# Nanobody substitutions at a sulfurtransferase surface

Exposed tryptophans beside charged helical residues pose a chemical problem: a binder must cover nonpolar surface without stripping water from charges it cannot pair. The target here is a sulfurtransferase from *Thiogranum longum*, possibly a single domain of it, and the binder is a nanobody. All structures and outcomes are in silico predictions, with binding judged by a model and never measured.

Target sequence: MGQQLRNVPRDESGLLCDPHDWTPELARELAREDGIEELSEEHWRLIESLRNYYAKYHVPPSSTRICHDTHLTAEATHHLFPNCLEAWRIAGLPDPGEEAKAYLSAE

Starting nanobody: QVQLQESGGGTVQPGGSLKLSCSAAPETFKNLAEAGWFRQAPGQEREFVAGISLPLGRTYYADSVKGRFTISRDNAMNAVYLQMNSVKAEDTAVYYCAARSSFLRDWRPEDFDYWGQGTQVTVSS

Predicted complex (target, then binder):
């Protein structure tokens, strides 16, 4: 387990309780839990876009919005993370509700 | 407490060049998402000069310095740099390195958690 993850509260689903605890190093540690050894430029663009959207709207963006904001195709975003809930978790964003978690994990 | 160290300040003639450096301990630097430079002239508020996303390398500039200043990073050296070219008298100020662990779109001083002590840049004939 990475050093920062030991000190940061997470809920039962593994999501950060407080997105203000998030750092780039924590994102790397969370990604390693999914077997992602290194975060590429495309990973960081997606992470940045999710965090920026959440900072403004406090909800997950649609796939169309993310593709627009990152200049990534839907196919490219699908290859970056195991599913959208894992992207949300690695971006250090909090519990979006049970409906949103079900939707994000199916993507 | 001071967690960022600036260097490179000094006196420079109008039209000249100067390079500022900002460094941090590796344990601090790896937690940073964004870093930048602010400056403060006497009687003025701190104003944004330039910023950079440390993982992405994307850069941001105040209009007053666009085309003259370049911000860069060297993650292996845990450092951020400001190359100041074509300097003007209005660039005279104390320059502060600042950093934060979040990606934000607003470059306001109150949104930064880490600050250096400042380094004086004086543009004079």
């Amino acid at each position: 387990m990475g050093q920062q993850l030991r000190n940061v509260p997470r809920d039962e689903s593994g999501l950060l309780c407080d997105p203000h605890d998030w750092t780039p190093e924590l994102a790397r540690e969370l990604a390693r839990e999914d077997g992602i050894e290194e975060l590429s430029e495309e990973h960081w663009r997606l992470i940045e876009s999710l965090r920026n959207y959440y900072a403004k709207y406090h909800v997950p963006p649609s796939s169309t919005r993310i593709c627009h904001d990152t200049h990534l195709t839907a196919e490219a975003t699908h290859h970056l993370f195991p599913n959208c809930l894992e992207a949300w978790r690695i971006a250090g964003l909090p519990d979006p509700g049970e409906e949103a978690k079900a939707y994000l994990s199916a993507e | 407490q001071v967690q960022l160290q600036e260097s490179g300040g000094g006196t420079v003639q109008p039209g000249g060049s100067l390079k500022l450096s900002c460094s941090a301990a590796p344990e601090t630097f790896k937690n940073l998402a964004e870093a930048g430079w602010f400056r403060q002239a006497p009687g003025q508020e701190r104003e944004f000069v330039a910023g950079i996303s440390l993982p992405l390398g994307r850069t941001y500039y105040a209009d007053s310095v666009k085309g003259r200043f370049t911000i860069s990073r060297d993650n292996a050296m845990n450092a951020v740099y400001l190359q100041m070219n074509s300097v003007k008298a209005e660039d005279t100020a104390v320059y502060y390195c600042a950093a934060r662990s979040s990606f934000l779109r607003d470059w306001r001083p109150e949104d930064f958690d880490y600050w250096g002590q400042g380094t004086q840049v004086t543009v004079s004939s």

Numbering is sequential along each chain, not by an antibody scheme. The site combines the target's loop residues Trp22 and Thr23, a helix bearing Pro24 and Glu25, and a helical face running from Glu41 to Lys56. Each trial modifies the best design so far, and every substitution is in the nanobody.

## CDR1 and CDR3 around target Pro24

In trial 1, Ala33Tyr ranks better and is carried forward. Alanine in this CDR1 position touches only the target's Pro24, whereas tyrosine also reaches Trp22, Trp44 and Glu48, hydrogen bonding to the last. A ring with a polar tip plausibly suits this mixed surface. The binder's Glu34 also no longer lies close to the like-charged Glu48.

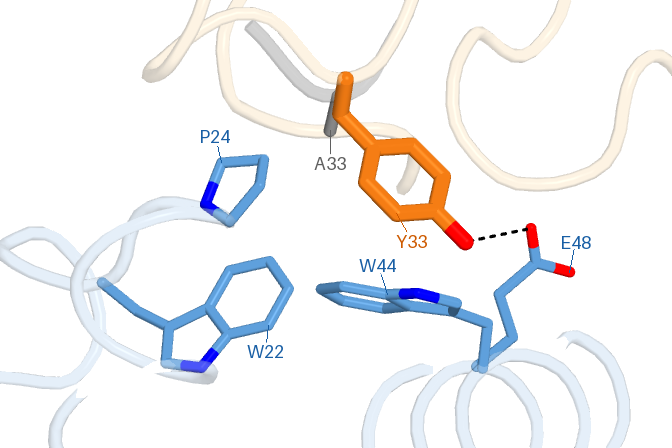
Ala33Tyr beside target Trp22, Pro24, Trp44 and Glu48, with the old side chain gray, the new one orange and target residues blue. In every panel, a dashed line is a polar contact in that particular model; only those that persist from model to model count as bonds in the text.

Trial 2, Ser101Gly, ranks lower. Serine in CDR3 rests against the target's Thr23, but glycine only grazes Trp22, Thr23 and Pro24, and the binder's Glu34 again approaches Glu48. Lost packing and renewed repulsion may both contribute.

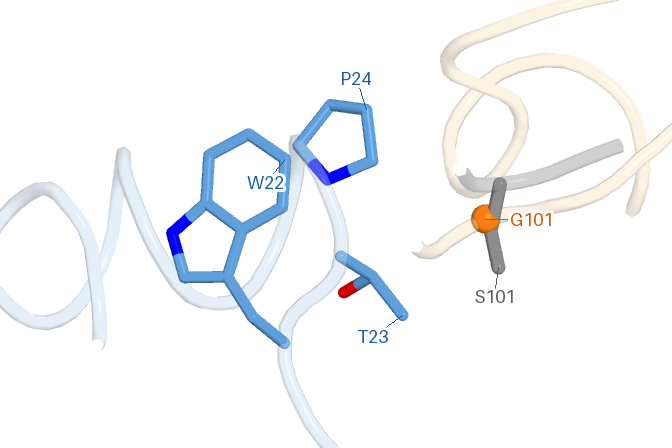
Ser101Gly with target Trp22, Thr23 and Pro24.

## CDR2 against target Trp44

With Pro55Gly in trial 3, the modelled interface deteriorates sharply. Proline lies against the target's Trp44, and without it the model cannot place the nanobody reliably. Glycine offers the indole no side chain and probably loosens the loop.

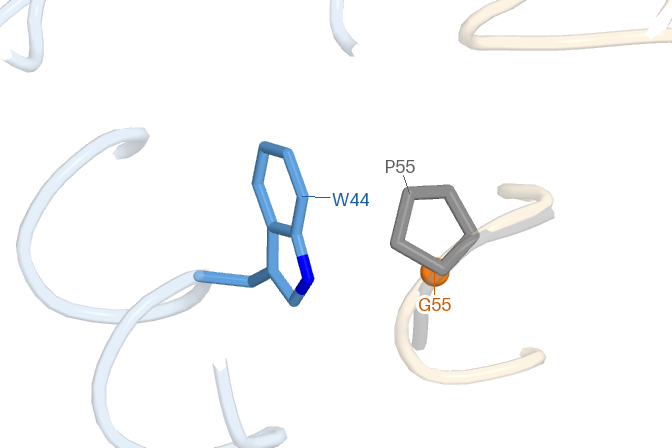
Pro55Gly near target Trp44, with the variant laid onto the earlier design's pose.

Leu56Trp, in trial 4, is predicted to be severely damaging. Leucine nestles among the target's Glu41, Trp44, Arg45 and Glu48, where it can meet both the indole and the aliphatic stems of charged side chains. The variant has no dependable pose, suggesting that tryptophan is too bulky.

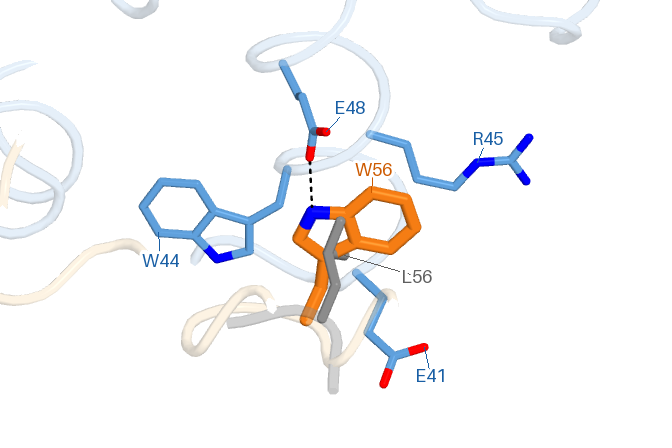
Leu56Trp with target Glu41, Trp44, Arg45 and Glu48.

Trial 5 introduces Leu56Ala, which ranks worse. Alanine retains only the target's Trp44 and Arg45. The binder's Tyr33 also loses Trp44, and its Arg58 loses a salt bridge to Glu48. New hydrogen bonds from binder Ser53 and Tyr60 to Glu48, and a salt bridge from binder Arg73 to Glu41, apparently fail to compensate.

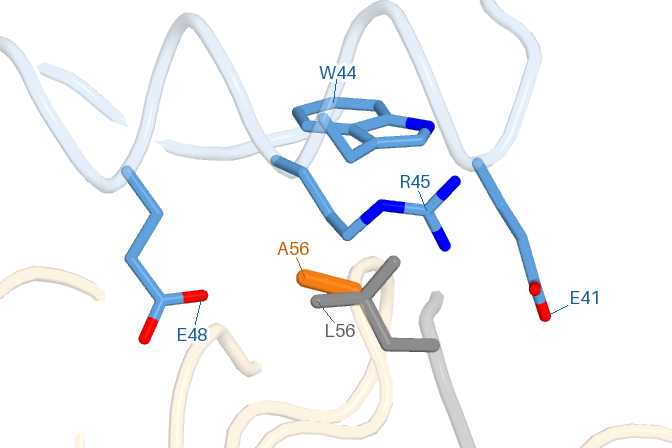
Leu56Ala with target Glu41, Trp44, Arg45 and Glu48.

## CDR1 and the neighboring loops

The Leu32Ala variant of trial 6 is much less likely to bind, by the model, and its placement is uncertain. Leucine only brushes the target's Pro24, so direct contacts do not explain the result. It may instead support the shape of CDR1.

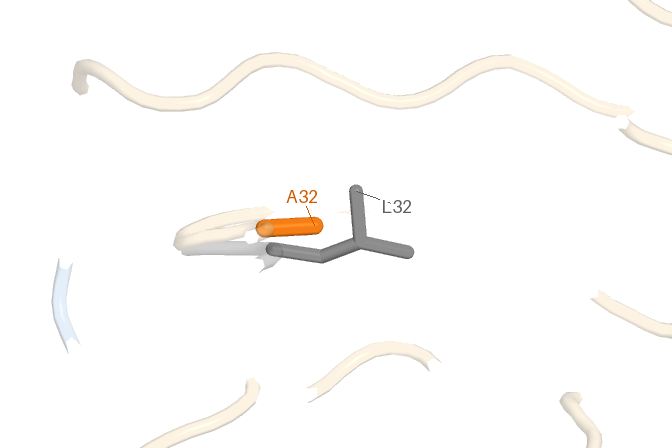
Leu32Ala, with no target residue close enough to be drawn.

Trial 7 combines Lys30Ser + Leu32Tyr + Tyr33Ala + Ser101Asp and ranks far lower, with no trustworthy complex. Beforehand, Lys30 contacts the target's Glu25 and hydrogen bonds through its backbone to Arg28. The set shortens that lysine, removes the Tyr33 ring, enlarges residue 32 and puts an acid beside target Thr23. Their separate effects are unknown.

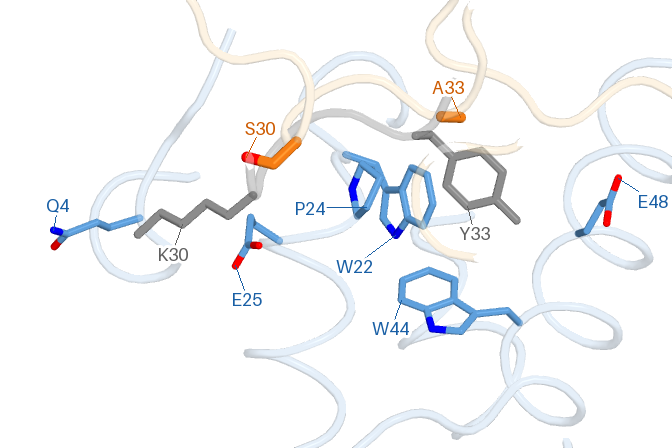
Tyr33Ala and Lys30Ser with target Gln4, Trp22, Pro24, Glu25, Trp44 and Glu48.

In trial 8, Asn31Thr + Leu32Tyr + Pro55Arg + Leu56Val ranks much worse and leaves the binding mode unresolved. It replaces the asparagine that hydrogen bonds to target Gln4 and Thr23, along with both CDR2 residues covering Trp44. Either disturbance could matter, as could the tyrosine at 32.

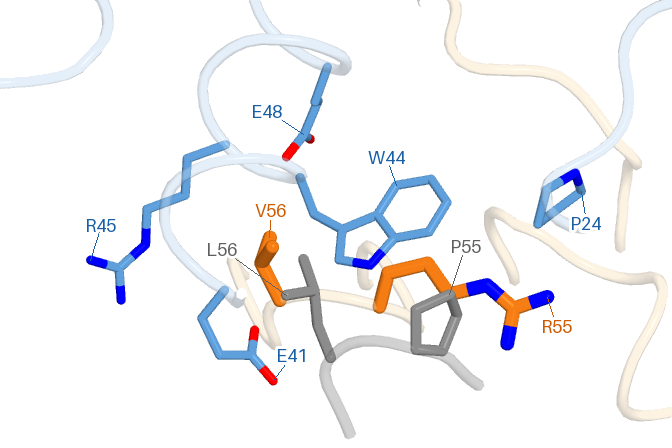
Leu56Val and Pro55Arg with target Pro24, Glu41, Trp44, Arg45 and Glu48.

Tyr33Arg is predicted to be highly damaging in trial 9. Arginine could in principle pair with the target's Glu48, yet no reliable pose emerges. A charge may be poorly accommodated where tyrosine lay against Trp22, Pro24 and Trp44.

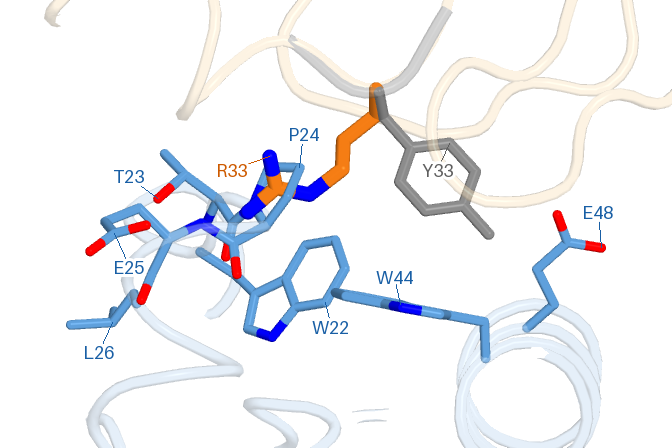
Tyr33Arg near target Trp22, Pro24, Trp44 and Glu48, with the variant laid onto the earlier design's pose.

## CDR3 and the wider helical face

The modelled interface improves with Arg105Pro in trial 10, and the substitution is retained. Neither residue makes a persistent target contact here, so contacts offer no explanation. Proline may stiffen CDR3, and it removes a positive charge that lay near the target's Lys56 in the starting design.

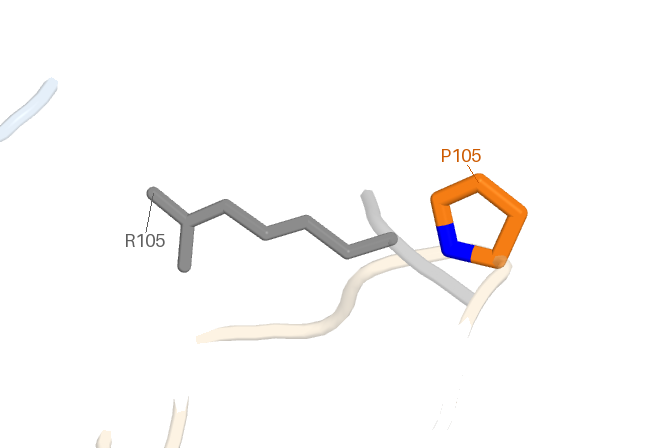
Arg105Pro, with no target residue near enough to be shown.

Trial 11, Leu32Met + Tyr33Ala + Pro55Ile + Ser101His, ranks higher and becomes the best design so far. Met32 and Ala33 only skim the target's Pro24, while His101 maintains the contact with Thr23. Ile55 touches Pro24 as well as Trp44, perhaps covering some of the surface that tyrosine vacates.

The binder's Asn31 gives up target Gln4 but now rests against Thr23, hydrogen bonding to it and to the Glu25 backbone. Binder Lys30 loses Glu25, and Leu56 loses Glu41. No single substitution can be credited, but Tyr33 is evidently dispensable in this combination.

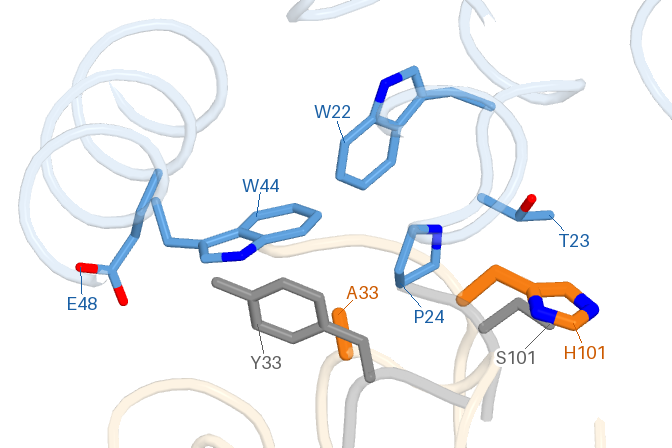
Tyr33Ala and Ser101His with target Trp22, Thr23, Pro24, Trp44 and Glu48.

Glu34Gln + Phe103Gly + Leu104Phe + Pro105Val ranks far worse in trial 12. In the best design so far, Phe103 lies against the target's Trp22, Trp44 and Glu48, the Leu104 backbone hydrogen bonds to Asn52, and Pro105 now meets Asn52, Ala55 and Lys56. In the variant the pose shifts: Gly103 only grazes Arg51, Val105 keeps just Asn52, and binder Asn31 loses Thr23.

Phe104 finds target Pro19, His20, Arg51, Tyr54 and Ala55, while binder Ser53 and Ser102 gain hydrogen bonds and Gln34 removes the repulsion with Glu48. These gains appear insufficient to replace the original fit.

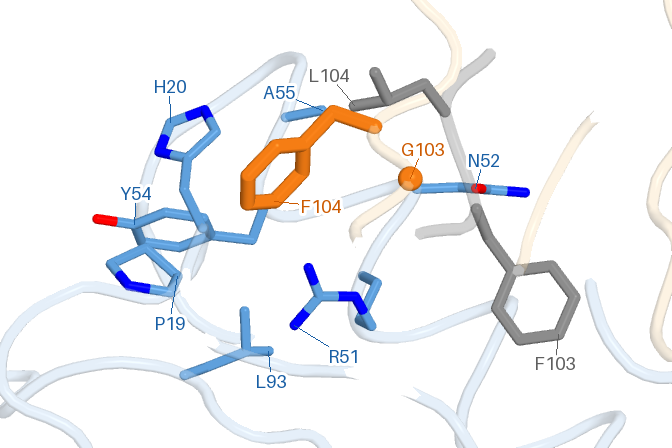
Leu104Phe and Phe103Gly with target Pro19, His20, Arg51, Asn52, Tyr54 and Ala55.

For trial 13, Glu34Ala + Arg58Thr + Phe103Arg + Leu104Ala makes binding far less likely, by the model, which settles on no clear pose. Although the acid near target Glu48 is gone, so are the Arg58 salt bridge and the ring against the target's tryptophans. The cause cannot be narrowed to one substitution.

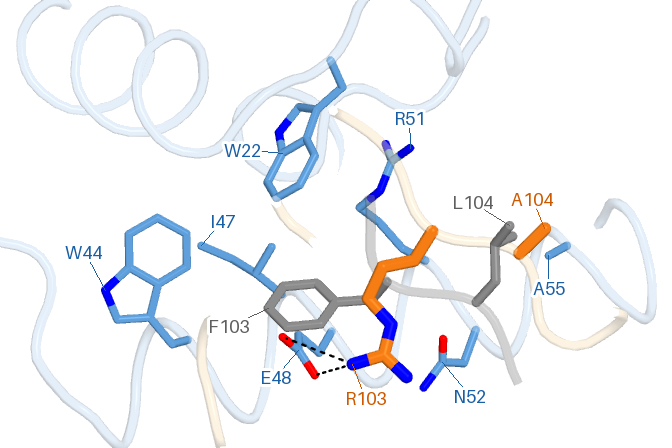
Phe103Arg and Leu104Ala with target Trp22, Trp44, Glu48, Arg51 and Asn52.

Phe103Ile alone, in trial 14, ranks much lower. Isoleucine still touches the target's Trp22 and Glu48 but misses Trp44. Binder Ala33 moves against Pro24, while Asn31 loses its hold on Thr23 and the Glu25 backbone. Hydrophobicity alone seems inadequate, and the reach and flat face of phenylalanine probably matter.

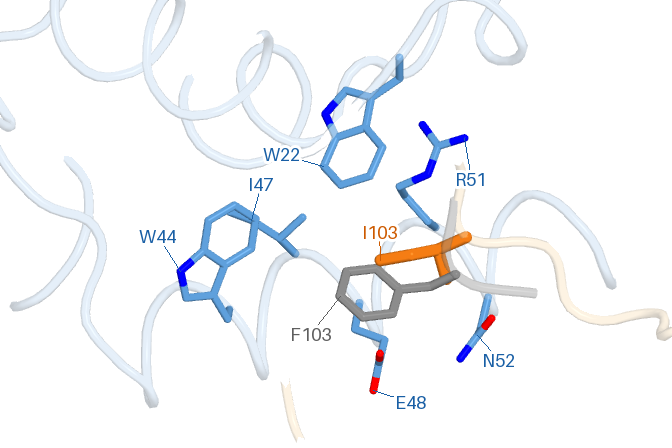
Phe103Ile with target Trp22, Trp44, Ile47, Glu48, Arg51 and Asn52.

## Contacts around target Glu48

Trial 15 tests Leu56Tyr, and the modelled interface deteriorates greatly. Tyrosine keeps the target's Trp44 and Arg45, reaches Glu41, and exchanges packing against Glu48 for a hydrogen bond. These contacts do not explain the loss, although the tryptophan and alanine results also suggest a preference for leucine's size and shape.

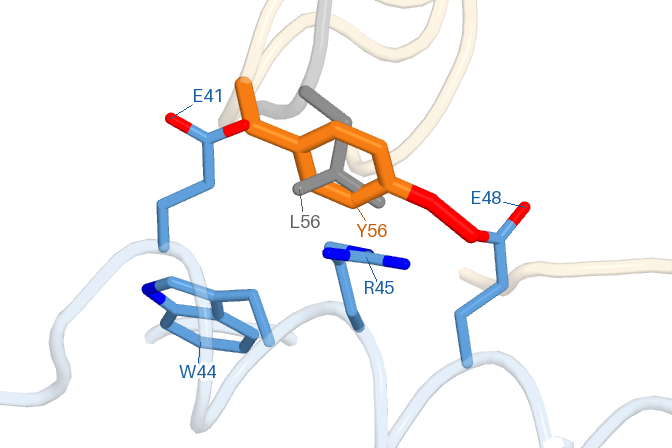
Leu56Tyr with target Glu41, Trp44, Arg45 and Glu48.

In trial 16, Asn31Asp + Glu34Lys + Leu56Val + Pro105Arg is predicted to be very damaging and yields no credible placement. Lys34 might complement the target's Glu48, but Asp31 lacks asparagine's side-chain hydrogen bond donor, Val56 has less reach than leucine, and Arg105 restores a positive charge where proline met target Lys56. Any benefit from the charge reversal cannot be separated out.

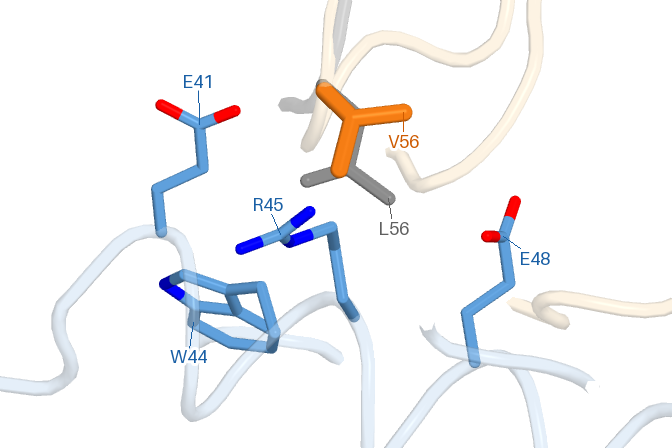
Leu56Val near target Glu41, Trp44, Arg45 and Glu48, with the variant laid onto the earlier design's pose.

## What the target asks of a binder

The best design overall comes from trial 11. It ranks far better than the start and has a confidently predicted interface. It carries Leu32Met + Pro55Ile + Ser101His + Arg105Pro, with residue 33 back to alanine.

Final nanobody: QVQLQESGGGTVQPGGSLKLSCSAAPETFKNMAEAGWFRQAPGQEREFVAGISLILGRTYYADSVKGRFTISRDNAMNAVYLQMNSVKAEDTAVYYCAARHSFLPDWRPEDFDYWGQGTQVTVSS

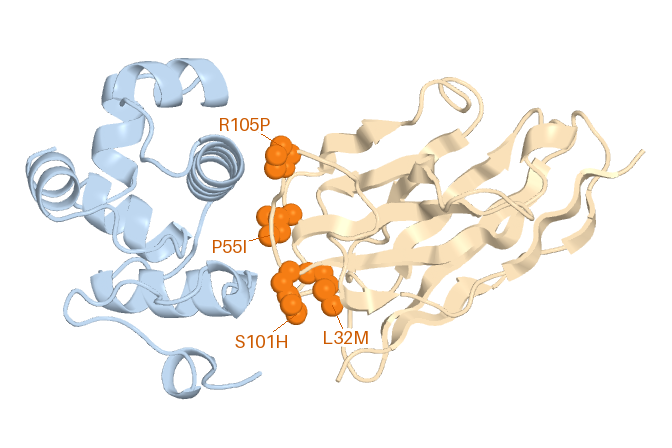
The whole final complex, with the target pale blue, the binder pale orange and the side chains that differ from the start as orange spheres.

The predictions favor well-fitted nonpolar coverage of the target's Trp22, Pro24 and Trp44. In the binder, this means phenylalanine at 103, leucine at 56 and a nonpolar side chain such as isoleucine or proline at 55. Position 32 appears to need a sizeable, flexible hydrophobic residue, while 33 can be tyrosine or alanine depending on its neighbors.

Around this core, the favored design sets Asn31 and His101 against target Thr23, and Pro105 against Asn52, Ala55 and Lys56. Binder Arg58 pairs with Glu48, Ser102 hydrogen bonds to Arg51, and the Leu104 backbone bonds to Asn52, though none of these polar links is tested alone. Binder Glu34 remains near Glu48, and whether replacing it alone would help is unknown.

The model disfavors glycine at 55 or 101, alanine at 32, arginine at 33, isoleucine at 103, and alanine or large aromatics at 56, and it prefers proline to arginine at 105. Extra hydrogen bonds do not rescue the variants that disturb the predicted fit around the target's Trp44.